Researcher: This site asks an antibody to cover exposed leucines and a tyrosine while accommodating the acidic, basic and polar groups among them. It belongs to a DUF4325 domain-containing protein from Companilactobacillus.

The target sequence is: MKKIVIQKVINNSLAVNTEQGKMVFTVINEALNHGEKITIDFTGLSTITTAFLNLSIGRLYQMNTQEELKERINVDLSTLSLYQQEKLQRVIDNVKVKIDDEKLNEG

The starting Fv is: VH: EVQLVESGGGLVQPGGSLRLSCAASGFTFSRFNMHWVRQAPGKGLEWVSAILKLFGETYYADSVKGRFTISRDNSKNTLYLQMNSLRAEDTAVYYCARLPQPGKDEEYKTSVWGQGTLVTVSS VL: DIQMTQSPSSLSASVGDRVTITCQASQDISIFLNWYQQKPGKAPKLLIYDATSLQTGVPSRFSGSGSGTDFTFTISSLQPEDIATYYCQQNYISKVTFGQGTKVEIK

Here is the predicted structure of the unmutated complex.
Amino acid sequence: MKKIVIQKVINNSLAVNTEQGKMVFTVINEALNHGEKITIDFTGLSTITTAFLNLSIGRLYQMNTQEELKERINVDLSTLSLYQQEKLQRVIDNVKVKIDDEKLNEG
Amino acid sequence: EVQLVESGGGLVQPGGSLRLSCAASGFTFSRFNMHWVRQAPGKGLEWVSAILKLFGETYYADSVKGRFTISRDNSKNTLYLQMNSLRAEDTAVYYCARLPQPGKDEEYKTSVWGQGTLVTVSS
Amino acid sequence: DIQMTQSPSSLSASVGDRVTITCQASQDISIFLNWYQQKPGKAPKLLIYDATSLQTGVPSRFSGSGSGTDFTFTISSLQPEDIATYYCQQNYISKVTFGQGTKVEIK
Repeated sequence: MKKIVIQKVINNSLAVNTEQGKMVFTVINEALNHGEKITIDFTGLSTITTAFLNLSIGRLYQMNTQEELKERINVDLSTLSLYQQEKLQRVIDNVKVKIDDEKLNEG
Repeated sequence: EVQLVESGGGLVQPGGSLRLSCAASGFTFSRFNMHWVRQAPGKGLEWVSAILKLFGETYYADSVKGRFTISRDNSKNTLYLQMNSLRAEDTAVYYCARLPQPGKDEEYKTSVWGQGTLVTVSS
Repeated sequence: DIQMTQSPSSLSASVGDRVTITCQASQDISIFLNWYQQKPGKAPKLLIYDATSLQTGVPSRFSGSGSGTDFTFTISSLQPEDIATYYCQQNYISKVTFGQGTKVEIK
């Protein structure tokens, strides 16, 4: 299981913008393309925004099935405060709403 | 009415096992993190375990890790605590609790507790 | 893990007195601290959430202050029905912890 420490990927304790999100997504996606199982570690971050999470974690849910992500990605919630976990929950929930709306519009 | 009701407490010998249940009603159970909190006679509150709504992640106090297992069944609105290898120091009233958690809804800024179920571990 | 150190362990005061209880966290928990009241034979009751926010239906003589590591709970004018044990509790991380409690009695 490969550990991806976000603070080390972005070299910053503030995970706040879309550029940082894209950097983290790229590292995660490359590991997934090599068939690796990964743990996402939030240690060392003092601030995490939804802008960052949308482009890092949210994007994974947009581009992969829930079944695929469930087996290959461990999000280490012990490295997040409860309030950061709520931000992550909202990001994931918003992706699911968008997918459902797109299916309804296509039908 | 929002309600938590514990059951399954009793007298058990050291080294024994016991399974606690907590029936939830009056709220959407799957939207909440759930907790077990215990209180030994004449002592303070001690947090025991949590199970999160997010991914079903579980956490334990060091004093019970490896011996206790928290679980939930969202289809039955029920929280469980499997207690193995019980010790005298596990003697307490065990509360099922919904504690404050992040979220916009005012319901997340409240607490709900059961009346507790007594577990006595004695030879 | 986050330890919560509560002071004093007990106190005695007269009706009408101002009562102050402190709670210290072993690390910065921002505002994510709650205060509970517990009467003998009863489950705890939430009085204050997020350090300073008064729960609906709780009398205004109860208040909380602080952030970071140092928090204060105050009863501005002690009433006979306020005899209880009071607990602080952090919910900054998933492993919740309580203070050891402060027993408040009437002289």

How do they meet?

Modeller: Every structure and binding outcome here is a computer prediction, not a measurement. H: and L: mark the antibody's heavy and light chains, target residues have no prefix, and numbering is sequential along each chain.

In CDR-H2, H:Leu54, H:Phe55 and H:Glu57 gather around Leu77, H:Lys53 forms a salt bridge with Glu86, and H:Tyr59 meets Ser78. In CDR-H3, H:Pro102 rests on Leu82, Tyr83 and Glu86, and H:Lys104 lies near Arg90. The light chain reaches Ser81, Leu82, Tyr83 and Gln85.

Researcher: The first step pairs L:p.Tyr92His with L:p.Ile93Val. Is that a tighter or a looser binder than the start?

Modeller: Tighter, by prediction, so both CDR-L3 swaps carry forward. L:His92 gives up the tyrosine's packing against Ser81 but keeps the hydrogen bond to Leu82, which runs between backbones and needs no particular side chain. L:Val93 only grazes Leu82, as isoleucine does. These contacts don't explain the gain, and neither swap can be credited alone.

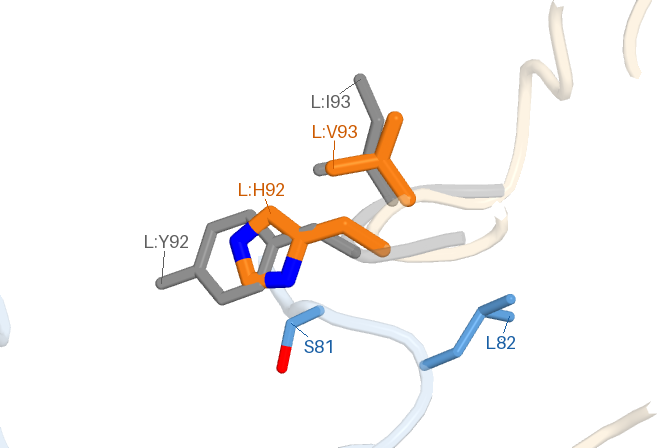
L:p.Tyr92His and L:p.Ile93Val beside Ser81 and Leu82, with old side chains gray, new ones orange and target residues blue. Dashes in these pictures mark polar contacts in a single prediction; some don't hold up in repeat predictions, and the text doesn't count them.

Researcher: Against this new best design so far, do H:p.Leu54Gln and L:p.Val93Leu improve binding?

Modeller: No, predicted binding declines sharply, and both are dropped. H:Leu54 nestles against Leu77, Gln85 and Leu88, whereas the variant cannot be placed reliably. A polar amide plausibly suits that largely hydrophobic patch poorly, though the light-chain swap near Leu82 may contribute.

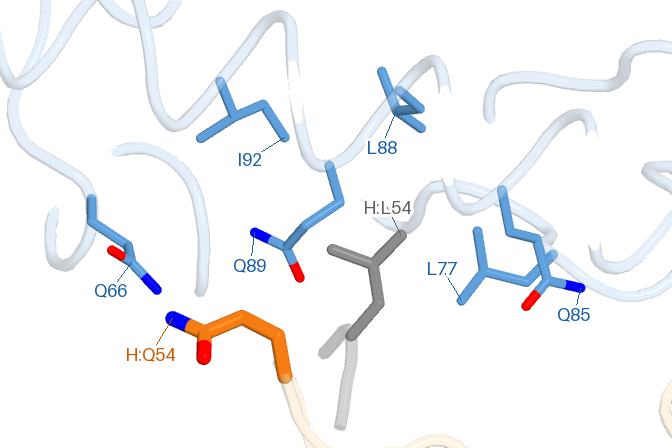
H:p.Leu54Gln laid onto the earlier design's pose, near Leu77, Gln85 and Leu88.

Researcher: Might H:p.Glu57Tyr with L:p.Asn91Leu be expected to bind more poorly?

Modeller: Yes, much poorer binding is expected. H:Glu57 sits near the like-charged Asp76, but it also lies against Leu77 and hydrogen-bonds to its backbone. L:Asn91, in CDR-L3, just brushes Leu82. With both replaced, no dependable complex emerges, so any relief of charge repulsion apparently fails to cover the cost.

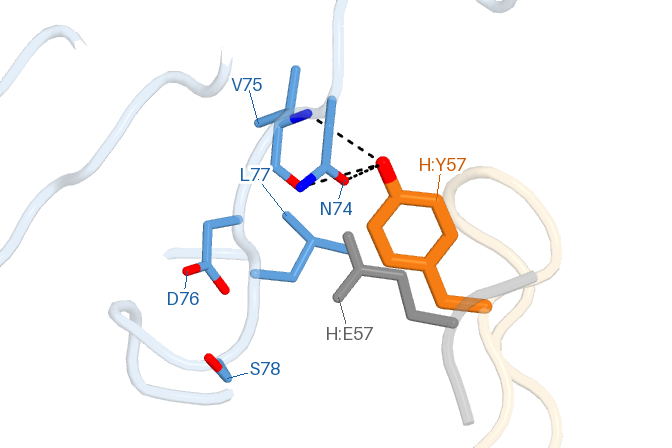
H:p.Glu57Tyr beside Asp76, Leu77 and Ser78.

Researcher: Is the variant with H:p.Leu54Gly and L:p.Asn91Gln tighter or looser?

Modeller: Far looser in the prediction, with no settled binding arrangement. Glycine removes the side chain that covers Leu77 and Leu88 and makes the loop more flexible, while glutamine lengthens the amide beside Leu82. Lost hydrophobic packing is a reasonable suspect, but the swaps aren't separated.

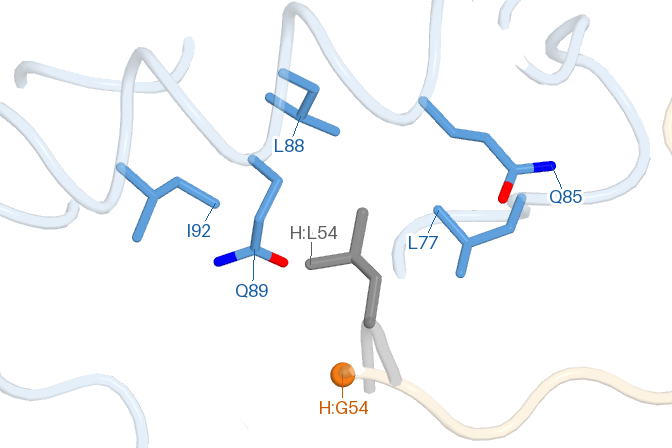
H:p.Leu54Gly among Leu77, Gln85 and Leu88.

Researcher: Does L:p.Asn91Asp alone improve binding?

Modeller: No, modelled binding declines steeply, and the antibody's placement becomes uncertain. Aspartate is nearly the same shape as asparagine, but it adds a charge and removes a hydrogen-bond donor. The faint contact with Leu82 doesn't explain so large an effect; perhaps L:Asn91 helps organize the neighbouring loops.

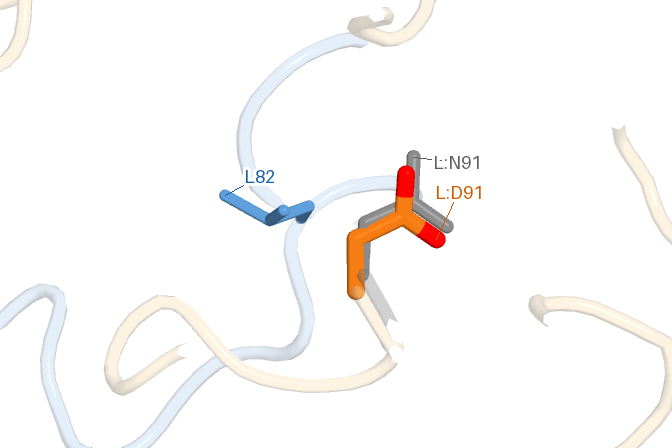
L:p.Asn91Asp laid onto the earlier design's pose, beside Leu82.

Researcher: Might H:p.Glu57Arg with H:p.Tyr59Gln bind more poorly?

Modeller: No, predicted binding is similar, and the best design so far stays unchanged. H:Arg57 still leans on Leu77, avoids the like-charge pairing with Asp76, and shifts its hydrogen bonding to Asn74 and the Val75 backbone. H:Gln59 loses the tyrosine's packing and backbone hydrogen bond at Ser78, which it now scarcely reaches. Elsewhere, H:Leu54 gains contact with Gln89, and L:Ser94 with Leu82. The gains and losses may cancel.

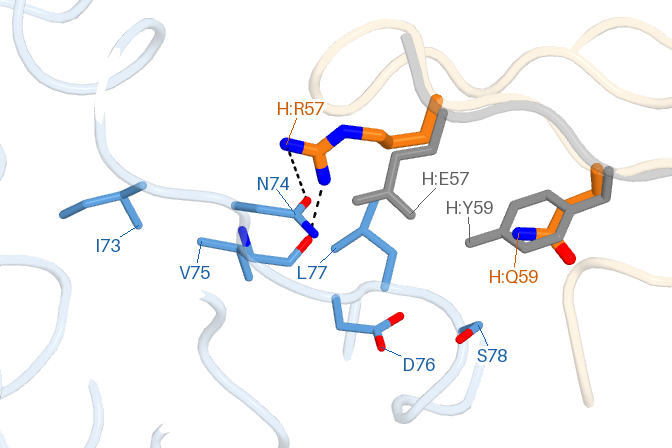
H:p.Glu57Arg and H:p.Tyr59Gln along the target stretch from Ile73 to Ser78.

Researcher: Does H:p.Leu54Phe give a tighter or a looser binder?

Modeller: A much looser one is predicted, with no trustworthy fit. Phenylalanine is still hydrophobic, but its ring is larger and flatter than the branched side chain lodged against Leu77, Gln85 and Leu88. Together with the glutamine and glycine variants, this suggests that the patch needs leucine's size and shape as well as its greasiness.

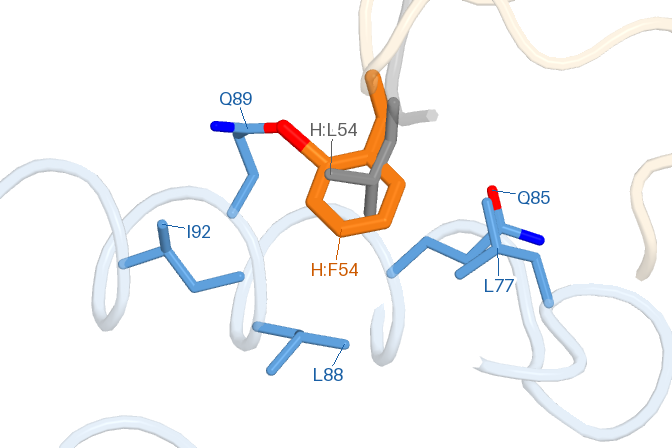
H:p.Leu54Phe near Leu77, Gln85, Leu88 and Ile92.

Researcher: Is binding improved by H:p.Tyr59Ile with L:p.Ser94Gly?

Modeller: No, computed binding falls a long way, and the complex is poorly defined. Isoleucine cannot reproduce the hydrogen bond from H:Tyr59 to the Ser78 backbone, and glycine lacks the hydroxyl that L:Ser94, in CDR-L3, offers Gln85. Either loss could matter.

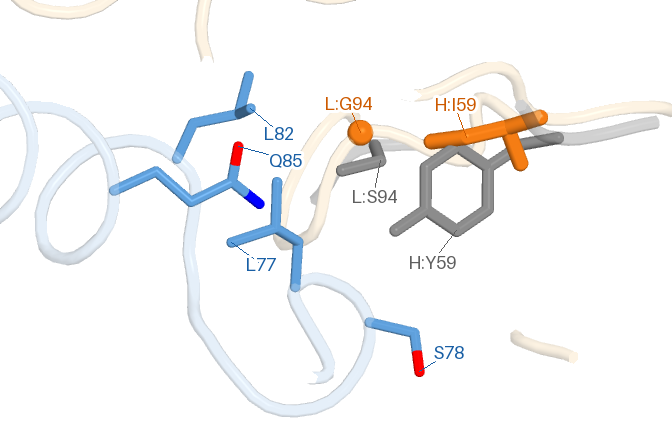
L:p.Ser94Gly and H:p.Tyr59Ile with Leu77, Ser78, Leu82 and Gln85.

Researcher: Might L:p.Phe32Val be expected to bind more poorly?

Modeller: No, it is expected to bind better, and it joins the best design so far. This CDR-L1 position sits against Tyr83 with either side chain, so the contact doesn't require an aromatic ring. Why valine does better isn't evident from the contacts.

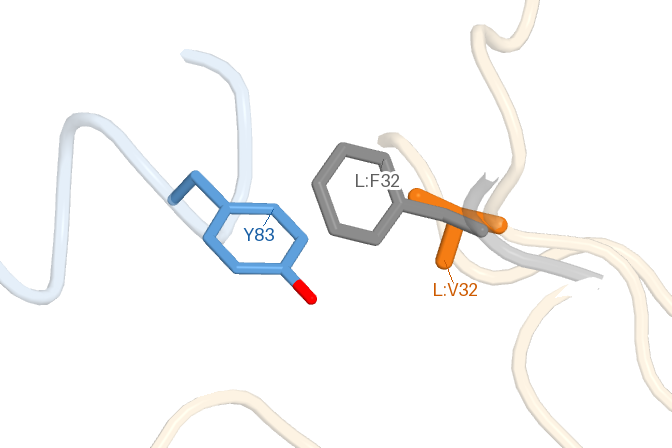
L:p.Phe32Val next to Tyr83.

Researcher: On that background, do H:p.Glu57Thr and L:p.Ser94Tyr make binding tighter or looser?

Modeller: Far looser, as modelled, with no clear docking position. Threonine may be too short to replace glutamate's hydrogen bond to the Leu77 backbone, while tyrosine puts a large ring where a small serine bonds to Gln85. The blame cannot be divided between them.

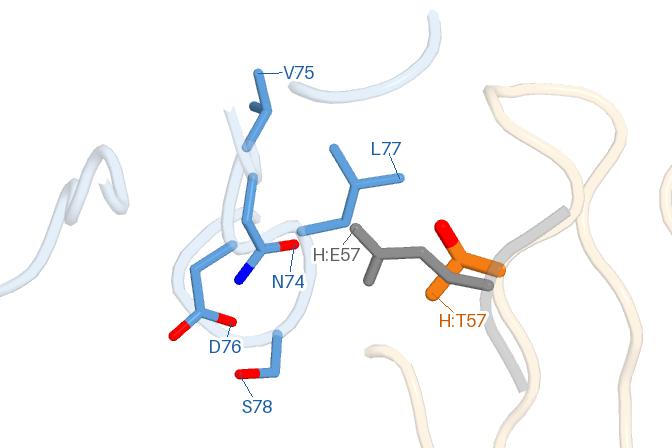
H:p.Glu57Thr near Asp76, Leu77 and Ser78.

Researcher: Do H:p.Lys53Trp and H:p.Pro102Val improve on the best design so far?

Modeller: No, predicted binding declines greatly, leaving no reliable structure to inspect. Tryptophan cannot make the lysine's salt bridge to Glu86. Valine lacks the proline ring that restrains CDR-H3 and lies across Leu82, Tyr83 and Glu86. Lost charge pairing, altered loop shape or both could be responsible.

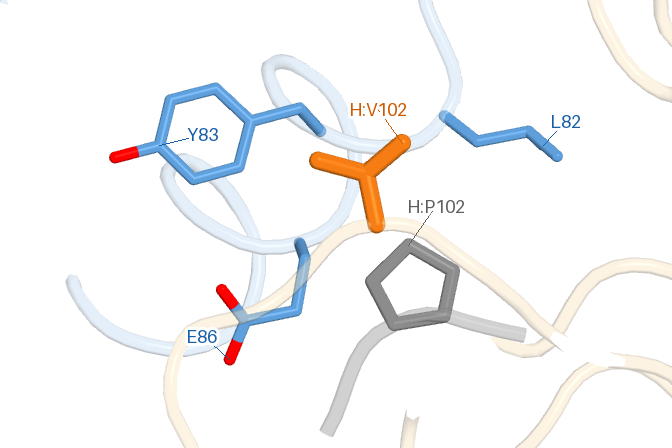
H:p.Pro102Val with Leu82, Tyr83 and Glu86.

Researcher: Might H:p.Lys104Asp with L:p.Val32Tyr bind more poorly?

Modeller: No, better binding is predicted, and both swaps are kept. H:Lys104 holds a positive charge close to Arg90, and aspartate turns that repulsion into a salt bridge. L:Tyr32 maintains the packing against Tyr83. Meanwhile H:Lys53 gains a hydrogen bond to Gln89, H:Leu54 eases off Gln85, and H:Pro102 eases off Glu86. The charge reversal is the most obvious explanation, but no step isolates it.

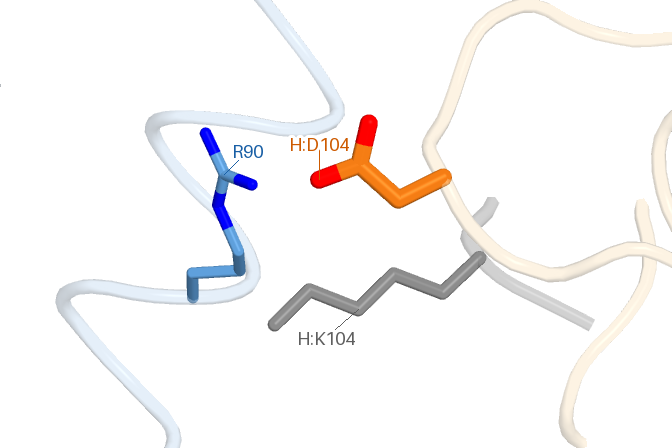
H:p.Lys104Asp beside Arg90.

Researcher: Relative to that design, is H:p.Gly103Ser with L:p.Ser94Ala tighter or looser?

Modeller: Looser, by prediction. In CDR-H3, H:Gly103 hardly meets Glu86, while serine presses against it and forms a hydrogen bond. L:Ala94, however, forfeits the bond to Gln85 and only skims Leu82. The neighbours shift too: H:Asp104 engages Tyr83 and H:Leu54 regains Gln85, but H:Lys53 loses Gln89 and H:Leu52 loses its packing against Leu77. The new contacts apparently don't repay the losses.

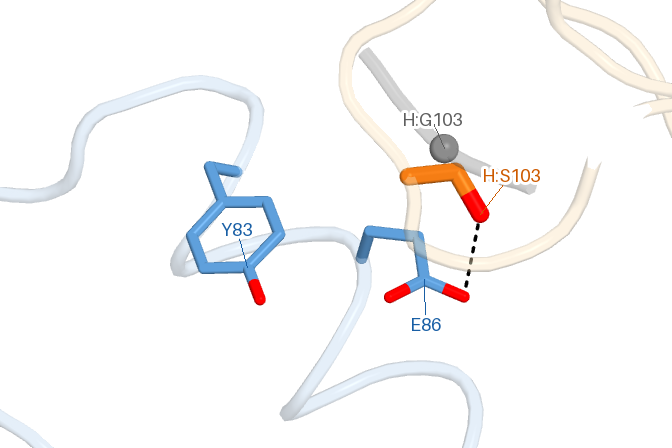
H:p.Gly103Ser near Tyr83 and Glu86.

Researcher: Does H:p.Gly103Ser improve binding by itself?

Modeller: No, computed binding declines here too. Serine rests against Glu86, this time without the hydrogen bond. H:Asp104 again engages Tyr83 and H:Glu57 is no longer close to Asp76, but H:Lys53 loses its bond to Gln89. Since L:Ser94 is intact, this swap is costly on its own, possibly because glycine permits a loop shape that a side chain disturbs.

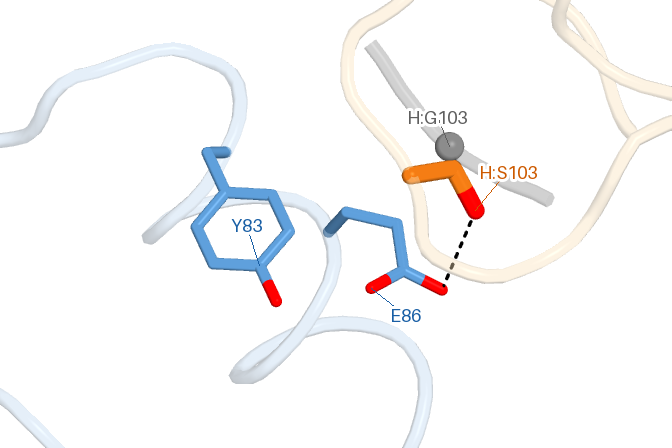
The single swap H:p.Gly103Ser with Tyr83 and Glu86.

Researcher: Might L:p.Asn91Lys be expected to bind more poorly?

Modeller: Yes, far poorer binding is expected, with no convincing placement. A long, positive side chain replaces a compact, neutral one at the edge of Leu82. That marginal contact again explains little, though crowding or a poorly accommodated charge is conceivable.

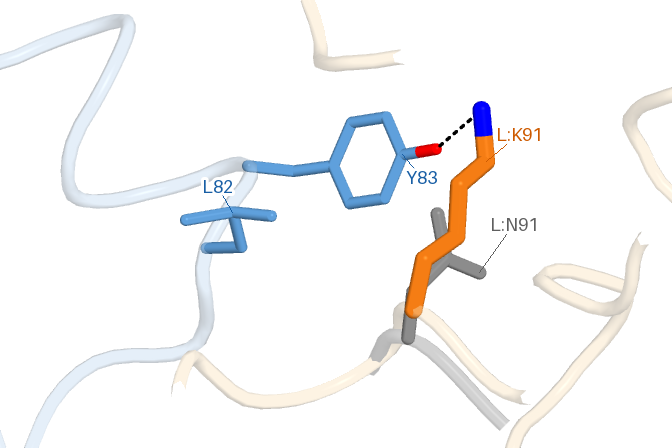
L:p.Asn91Lys near Leu82 and Tyr83.

Researcher: Is H:p.Gly103Ser combined with L:p.Asn91Asp tighter or looser?

Modeller: Looser in the prediction, so neither is adopted. H:Ser103 lies against Glu86 with the same surrounding shifts as when it comes alone, and L:Asp91 brushes Leu82 much as asparagine does. The complex stays defined, unlike in the earlier aspartate step, so the cost of that swap seems to depend on the rest of the antibody.

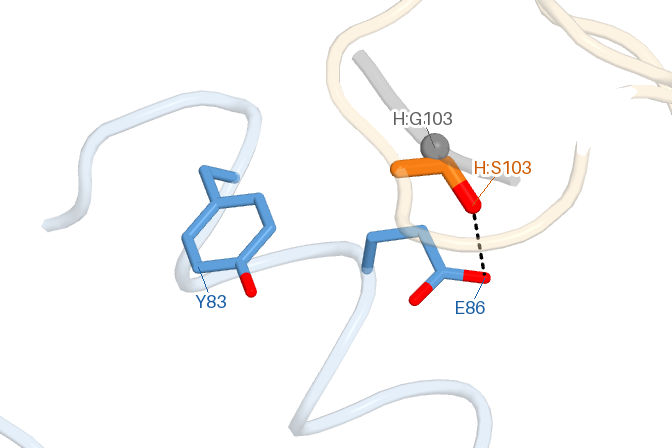
H:p.Gly103Ser alongside Tyr83 and Glu86.

Researcher: Do H:p.Leu52Phe and L:p.Tyr32Val improve binding?

Modeller: No, modelled binding declines severely, and no secure arrangement is found. H:Leu52, in CDR-H2, sits against Leu77, and L:Tyr32 against Tyr83. Because L:Val32 serves well in an earlier design, suspicion leans toward phenylalanine crowding Leu77, although this pair cannot establish that.

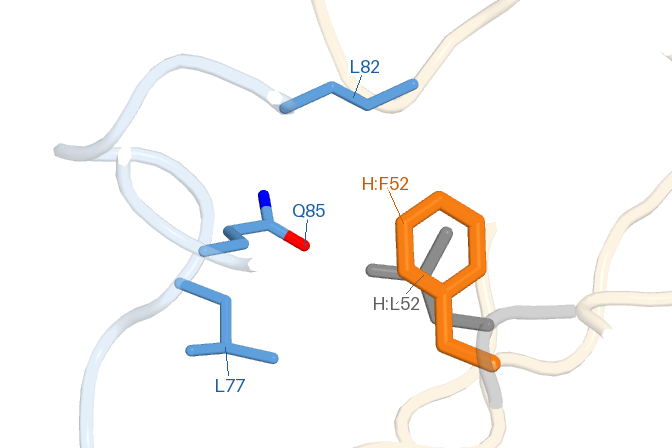
H:p.Leu52Phe with Leu77, Leu82 and Gln85.

Researcher: Which design is best overall?

Modeller: The one carrying H:p.Lys104Asp, L:p.Phe32Tyr (by way of valine), L:p.Tyr92His and L:p.Ile93Val. It is predicted to bind far better than the start, with a confidently modelled interface.

Its sequence is: VH: EVQLVESGGGLVQPGGSLRLSCAASGFTFSRFNMHWVRQAPGKGLEWVSAILKLFGETYYADSVKGRFTISRDNSKNTLYLQMNSLRAEDTAVYYCARLPQPGDDEEYKTSVWGQGTLVTVSS VL: DIQMTQSPSSLSASVGDRVTITCQASQDISIYLNWYQQKPGKAPKLLIYDATSLQTGVPSRFSGSGSGTDFTFTISSLQPEDIATYYCQQNHVSKVTFGQGTKVEIK

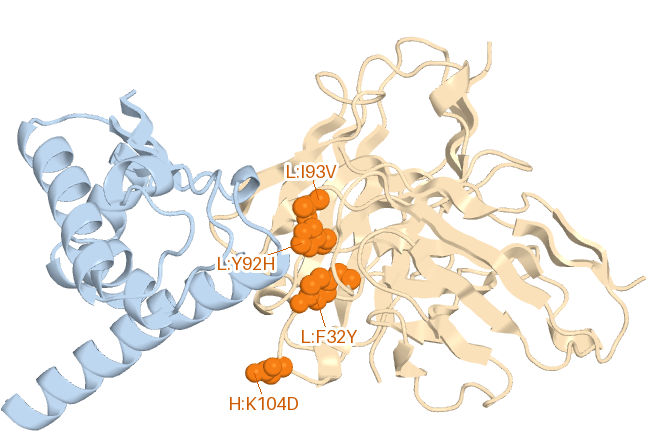
The whole final complex, with the target pale blue, the antibody pale orange and side chains that differ from the start as orange spheres.

Researcher: What does this target want from a binder?

Modeller: The predictions favor a closely fitted hydrophobic cluster around Leu77. H:Leu52 touches it, H:Leu54 extends to Leu88 and Gln89, and the untested H:Phe55 also reaches Tyr61, Val75 and Ile92. Beside that cluster they favor complementary charges, with H:Lys53 facing Glu86 and H:Asp104 facing Arg90. H:Pro102 covers Leu82 and Tyr83, helped at Tyr83 by L:Tyr32, where valine also makes contact. Hydrogen bonds complete the site, from H:Tyr59 to the Ser78 backbone, from L:Ser94 to Gln85, and between the backbones of L:His92 and Leu82.

Single swaps argue against phenylalanine in place of H:Leu54, serine in place of H:Gly103, and either charge in place of L:Asn91. Paired swaps warn, less firmly, against enlarging H:Leu52, making H:Leu54 tiny or polar, and replacing H:Lys53, H:Pro102 or L:Ser94. They also favor keeping a long, hydrogen-bonding side chain at H:Glu57. Even where a residue hardly reaches the target, as with H:Gly103 and L:Asn91, the predictions can favor leaving it small and neutral over adding contact.